The binder covered a mostly helical surface of the DUF1403 domain-containing protein from Methylobacterium. Leucines, alanines and an isoleucine formed a nonpolar patch there, bordered by a histidine, aspartates and several arginines.

Target sequence: MTDPIDPNRSLPASPPALAFPSAPLTWWRTLPPEFLDLTAQRHLRTALLAAPTLRLPGWEAAIRADPAAAIGVALTILAEGVARPGSIDRALSAVLLCAALGDAASRDLLVHVLGRRARRRADLDALRLARRWRGWGHQESSSVIAPGR

Starting binder, a 67-residue minibinder: MSDFDSDEDQRRLARIALYAASSPDEARQALFDYVHAELPDEADRRRAKRRFDELIEEELRERRRRR

Predicted starting complex, target first:
């Protein structure tokens, strides 16, 4: 008898971000794109603003969803030889925000990084997530991809 | 080495770097730094850098034709 329009009955895979403030910073590697609705995006923005600053050119623009800045910061972090999980999660969370807003280059970077994670860790969840992002961009945000690309 | 084996993935990376960079030289540098971090072998690094350089040039030609 529970109504399908019950406002408390959200999508089945509500993000676990509500468990602690930094949880959205893991969503680039855990959360399917169909669950990055406006509420999830708001939580992600809040987590990025509260996170420790990356001391790199462009970080302020990246957390404000400038895709070129977010990608540039992420490539710089990924080029560091020693993986620092907190820095990777922060940089890719800025990329995730841009991808959620429809930026095709940001989605392509996520697909690459998730594929890399899947191969290095034999992580089927990362592979599934990479495939979800690849298919997601072609259907919902093709108009955001500039024709001059 | 295996992270750069797919032609599709390499093209994606070149396109991404060009999108984020202020110039083609900046895109090359970002990719070369990433390659250096990912591949420990010098021969593999040289091969990957040459390939990315070629892919960037190809993408720039394609953008001019589409323009």
């Amino acid at each position: 008898m529970t109504d399908p329009i019950d406002p408390n009955r959200s999508l089945p895979a509500s993000p676990p971000a509500l468990a602690f403030p930094s949880a959205p910073l893991t969503w680039w590697r855990t959360l399917p794109p169909e669950f990055l609705d406006l509420t999830a995006q708001r939580h992600l923005r809040t987590a990025l603003l509260a996170a420790p600053t990356l001391r790199l050119p462009g970080w302020e623009a990246a957390i404000r969803a400038d895709p070129a800045a977010a990608i540039g910061v992420a490539l710089t972090i990924l080029a560091e030889g020693v993986a620092r999980p907190g820095s990777i999660d922060r940089a890719l969370s800025a990329v995730l925000l841009c991808a959620a807003l429809g930026d095709a280059a940001s989605r392509d970077l996520l697909v690459h990084v998730l594929g890399r994670r899947a191969r290095r860790r034999a992580d089927l969840d990362a592979l599934r997530l990479a495939r979800r992002w690849r298919g997601w961009g072609h259907q919902e945000s093709s108009s955001v991809i500039a024709p001059g690309r | 080495m295996s992270d750069f084996d797919s032609d599709e993935d390499q093209r994606r990376l070149a396109r991404i770097a060009l999108y984020a960079a202020s110039s083609p030289d900046e895109a090359r540098q970002a990719l070369f730094d990433y390659v250096h971090a990912e591949l420990p072998d010098e021969a593999d690094r040289r091969r990957a850098k040459r390939r990315f350089d070629e892919l960037i040039e190809e993408e720039l030609r394609e953008r001019r034709r589409r323009r």

Two binder helices lay against this surface, with a loop near the start of the chain reaching its edge. All structures and binding effects described here were computed estimates, which only experiments could confirm. Each trial mutated the best design so far, called the parent.

Trial 1 combined Asp3Trp and Ile16Tyr. In the binder's loop, Asp3 formed salt bridges with target Arg119 and Arg120, while Ile16, in the first helix, packed against target Leu109. The calculation strongly disfavored the pair. No reliable binding pose emerged, so the lost charge and the added bulk could not be judged separately.

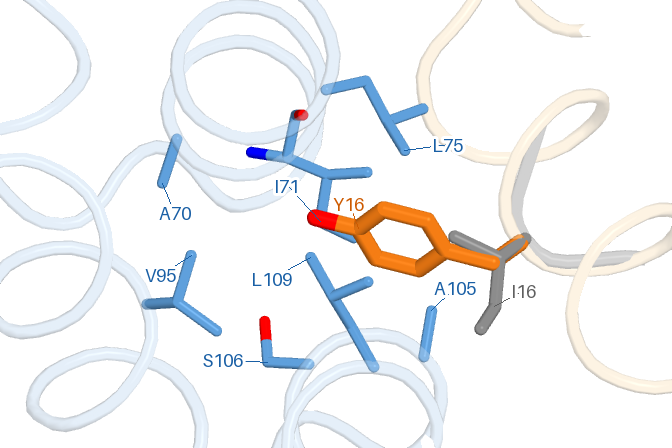
Ile16Tyr is overlaid on the parent's pose near target Ile71, Leu75 and Leu109, with the old side chain gray, the new one orange and target residues blue. In every panel, a dashed line is a polar contact in that particular model; the description keeps to bonds found in a majority of the models.

Trial 2 made Asp33Tyr in the second helix, where the aspartate only grazed target Ala79. This was computed to be highly unfavorable. The binder could not be placed with confidence, and so light an original contact offered little explanation.

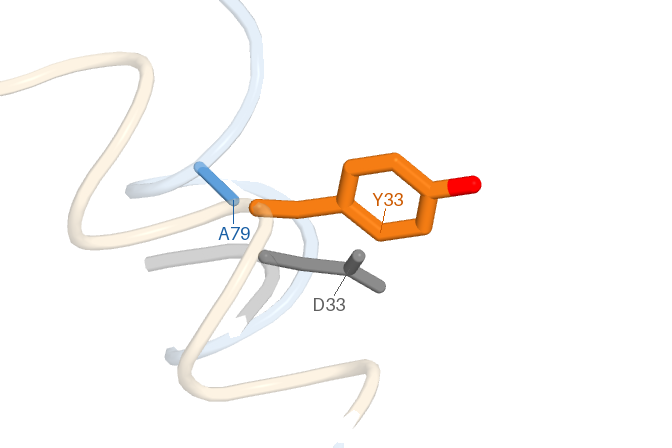
Asp33Tyr is shown beside target Ala79.

In trial 3, Ala30Arg replaced a second-helix residue that had no consistent contact with the target. The modelled interface improved greatly, and this design became the parent. Arg30 packed against target Gly72, suggesting that its long side chain spanned a gap over a residue with no side chain of its own. Binder Ile16 also gained contact with target Ile71, although Asp3 lost its salt bridge to target Arg120 and Asp9 its hold on target His112.

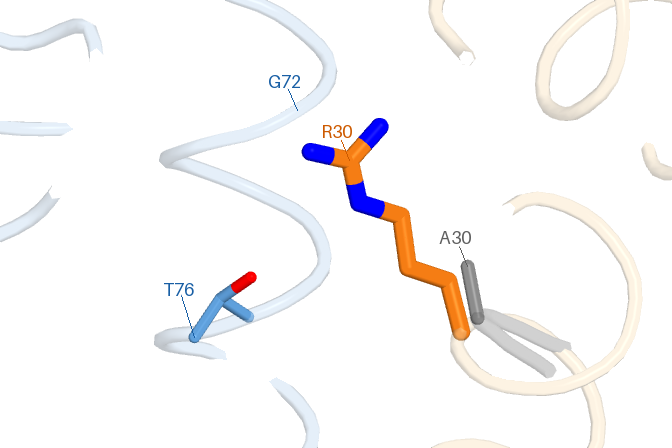
Ala30Arg is shown with target Gly72 and Thr76.

Trial 4, Ala20Gly, removed a first-helix methyl group that rested on target Ala68 and Ile71. The calculation disfavored it. Gly20 merely brushed those residues and Gly72, and new packing between binder Arg12 and target Asp108 evidently did not compensate. Glycine gives up nonpolar contact and tends to loosen helices, either of which may have mattered.

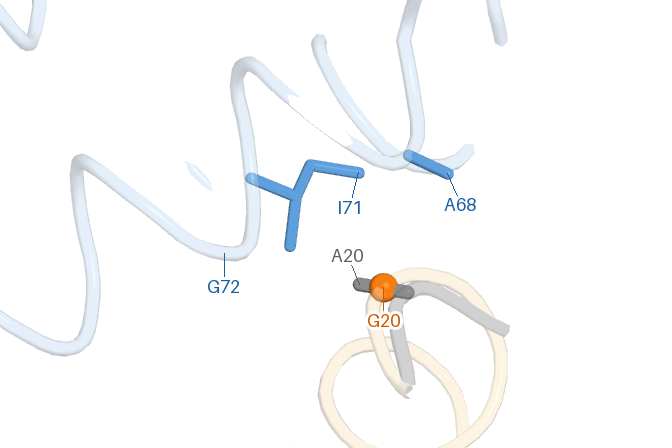
Ala20Gly is shown with target Ala68, Ile71 and Gly72.

Trial 5 paired Arg12Asn with Ala37Leu. Binder Arg12, in the first helix, sat near the like charge of target Arg134, and Ala37, in the second, packed on target Ala79. The modelled interface deteriorated sharply. With no dependable pose, neither mutation could be singled out.

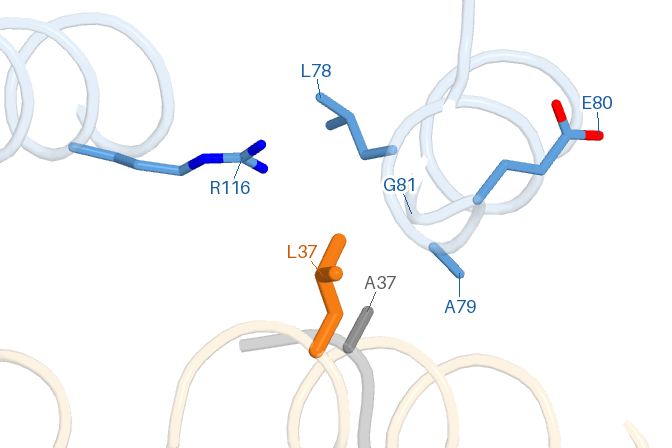
Ala37Leu is shown near target Leu78, Ala79 and Arg116.

Ala17Leu and Asp33Asn came together in trial 6. The original residues, one on each helix, lightly touched target Leu75 and Ala79, respectively. The combination was computed to be very unfavorable and gave no trustworthy pose. Leucine may have been crowded, or the aspartate's charge may have been needed.

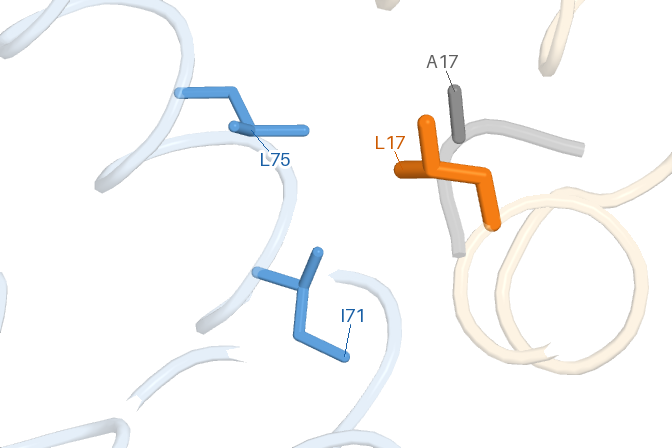
Ala17Leu is shown with target Ile71 and Leu75.

Trial 7 combined Asp3Pro with Ala20Gly. In this parent, Asp3 only skimmed target Arg119, while Ala20 packed on target Ala68 and Ile71. The calculation favored the pair, and both mutations were carried forward. Pro3 made faint contact with target His112 and Arg119, and Gly20 with Ala68, Ile71 and Gly72. Because Ala20Gly alone had been disfavored in the same parent, the gain pointed to proline. Its ring may have stiffened the loop, since the contacts themselves explained little.

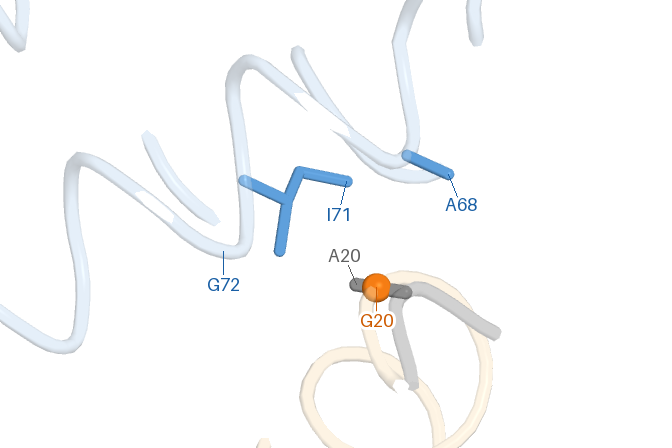
Ala20Gly is shown facing target Ala68, Ile71 and Gly72.

Trial 8 introduced Tyr34Ser in the second helix. The tyrosine packed against target Leu78, Ala79 and His112 and hydrogen-bonded to that histidine. The modelled interface deteriorated severely, leaving no credible pose. Serine kept a hydroxyl, but probably lacked both the reach for the hydrogen bond and the surface for packing.

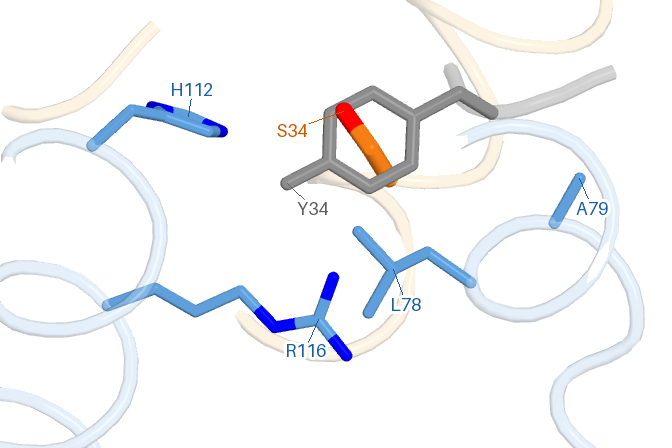
Tyr34Ser is shown with target Leu78, Ala79, His112 and Arg116.

Trial 9 made Ala17Asp, where the binder's alanine just reached target Leu75. This was strongly disfavored by the calculation, and the binder's placement became uncertain. A carboxylate beside a nonpolar patch is costly to strip of water. Since the variant carrying leucine here had also fared badly, limited room was another plausible cause.

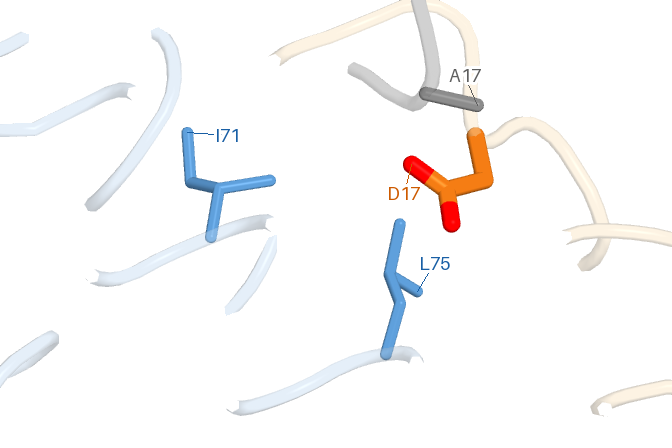
Ala17Asp is overlaid on the parent's pose near target Ile71 and Leu75.

Trial 10 joined Tyr34His to Glu38Thr. Tyr34 lay against target Leu78, Ala79 and His112, hydrogen-bonding to the last. One turn along, binder Glu38 packed on target Arg116 and formed salt bridges with it and Arg120. The result was computed to be highly unfavorable, with no reliable pose. Histidine offered a smaller ring and threonine no charge, so either could have been responsible.

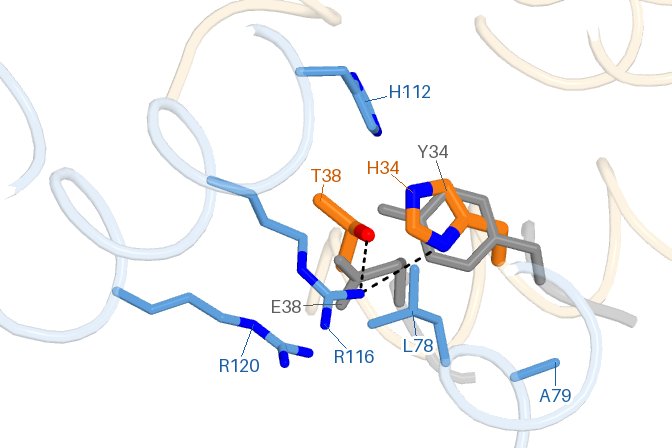
Tyr34His and Glu38Thr are shown with target Leu78, Ala79, His112, Arg116 and Arg120.

Trial 11 tested Arg12Glu with Tyr19Met in the first helix. Arg12 packed on target Arg134 despite their shared charge. Tyr19 covered target Pro67, Ile71 and Ala105 and hydrogen-bonded to Asp103 in a target loop. The modelled interface deteriorated greatly. Glu12 gained a salt bridge to Arg134 but sat near the negative target Asp108, exchanging one repulsion for another. Met19 kept only the Ala105 contact, and either change might have accounted for the decline.

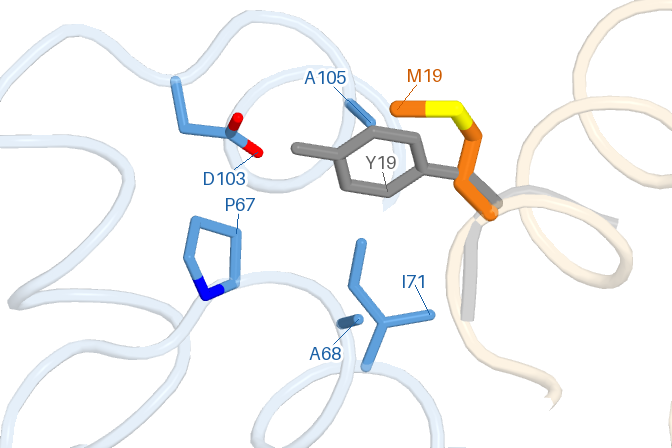
Tyr19Met is shown with target Pro67, Ile71, Asp103 and Ala105.

In trial 12, Asp9Glu accompanied Tyr19Arg. Asp9, in the first helix, scarcely reached target Arg134, while Tyr19 packed on target Pro67, Ile71 and Ala105 and hydrogen-bonded to Asp103. This pair was computed to be favorable and became the parent. Glu9, longer by one carbon, formed a salt bridge with Arg134. Arg19 preserved the tyrosine's packing and made a salt bridge with Asp103, and binder Pro3 settled against target His112 and Arg119. Better charge pairing was a likely reason, though the credit could not be divided.

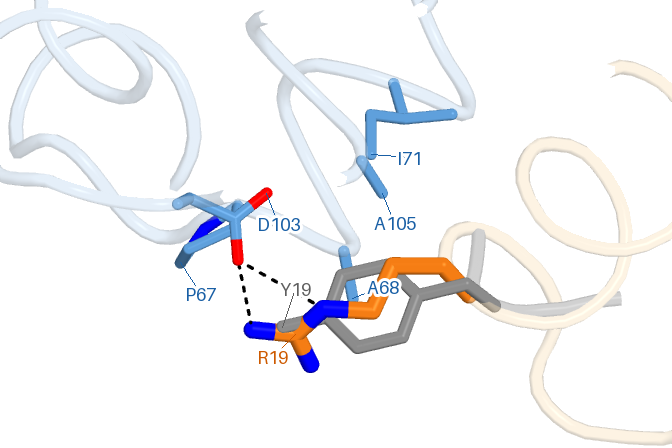
Tyr19Arg is shown with target Pro67, Ile71, Asp103 and Ala105.

Trial 13 combined Arg30Gln and Glu38Lys. Arg30 rested on target Gly72, and Glu38 paired with target Arg116 and Arg120. The calculation strongly disfavored this variant and found no convincing pose. Lysine would have brought positive charge toward the arginines, although shortening residue 30 may also have contributed.

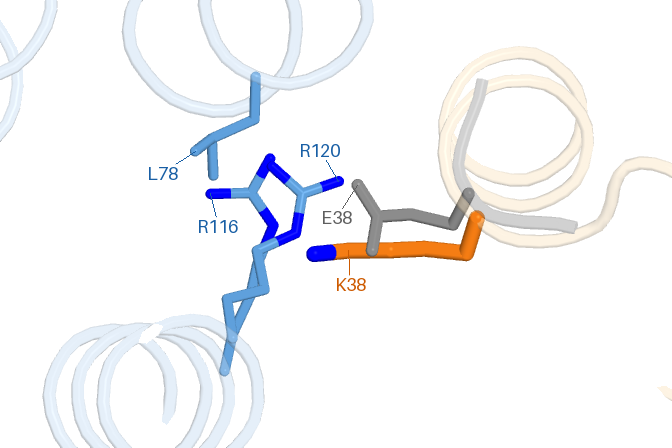
Glu38Lys is overlaid on the parent's pose near target Leu78, Arg116 and Arg120.

Trial 14, Ala37Ile, enlarged the binder residue packed on target Ala79. The modelled interface was essentially unchanged, and the parent was retained. Ile37 touched the same alanine, suggesting room for more bulk but little to gain from it.

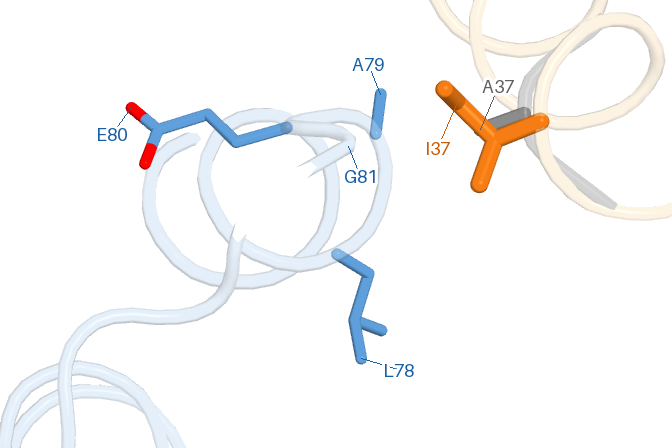
Ala37Ile is shown with target Leu78, Ala79, Glu80 and Gly81.

Trial 15 paired Glu9Asn with Arg19Leu. Glu9 formed a salt bridge with target Arg134, and Arg19 formed one with target Asp103 while covering Pro67, Ile71 and Ala105. The change was computed to be unfavorable. Asn9 had no lasting contact, and Leu19 touched only Ala105, as methionine had. The lost charge pairs and reduced packing probably explained the decline.

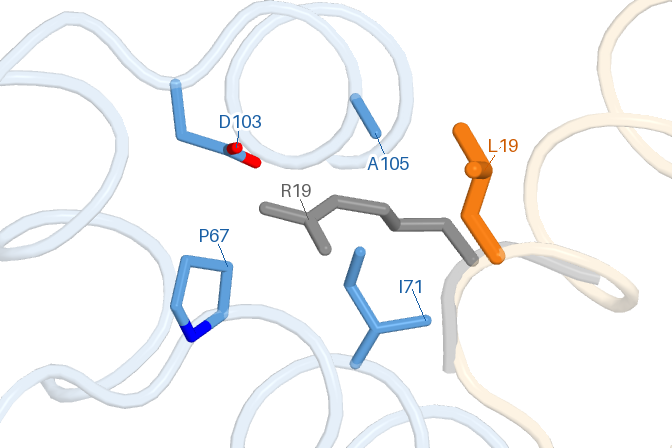
Arg19Leu is shown with target Pro67, Ile71, Asp103 and Ala105.

Trial 16 made Ile16Thr, at a binder residue now packed on target Asp108 and Leu109. The calculation rated it about level with the parent, which was kept. Thr16, also branched near the backbone, packed on target Ile71 and Leu109. Binder Arg12 gained contact with Asp108 while Pro3 lost its packing on His112 and Arg119, so the shifts may have cancelled.

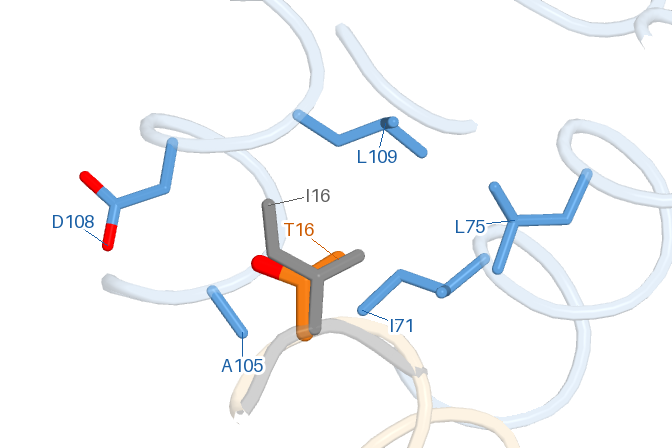
Ile16Thr is shown with target Ile71, Asp108 and Leu109.

The best design overall came from trial 12 and carried Asp3Pro, Asp9Glu, Tyr19Arg, Ala20Gly and Ala30Arg. It had a confidently modelled interface and was strongly favored over the starting binder by the calculation.

Final sequence: MSPFDSDEEQRRLARIALRGASSPDEARQRLFDYVHAELPDEADRRRAKRRFDELIEEELRERRRRR

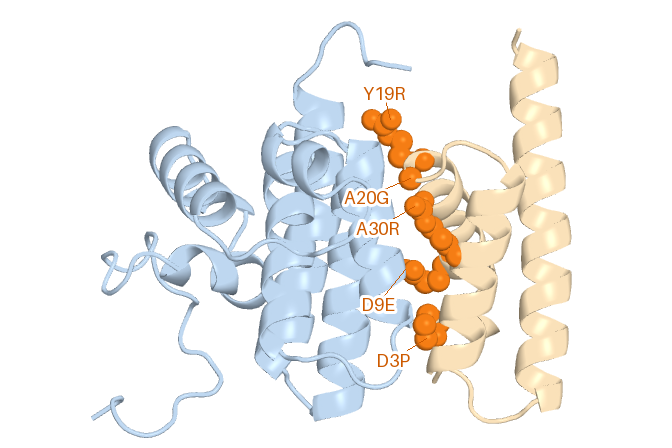
The final complex is shown with the target pale blue, the binder pale orange and the mutated side chains as orange spheres.

Against this target, the predictions favored nonpolar packing framed by complementary charges. On the binder's second helix, that meant a long arginine at 30 over target Gly72, tyrosine at 34 against target Leu78 and His112, and glutamate at 38 facing target Arg116 and Arg120. On the first, it meant glutamate at 9 reaching target Arg134 and, at 19, a side chain able both to cover Pro67, Ile71 and Ala105 and to bond with Asp103. The evidence for 9, 19 and 38 came only from paired mutations. Proline suited the loop at 3, and binder Leu13, never varied, packed on target His112. Threonine at 16 and isoleucine at 37 were tolerated without benefit.

The predictions argued against serine at 34, aspartate at 17, tyrosine at 33 and glycine at 20 on its own. Less directly, they discouraged removing the acid at 38, placing a purely nonpolar residue at 19, or replacing Arg12 merely because it lay near a like charge.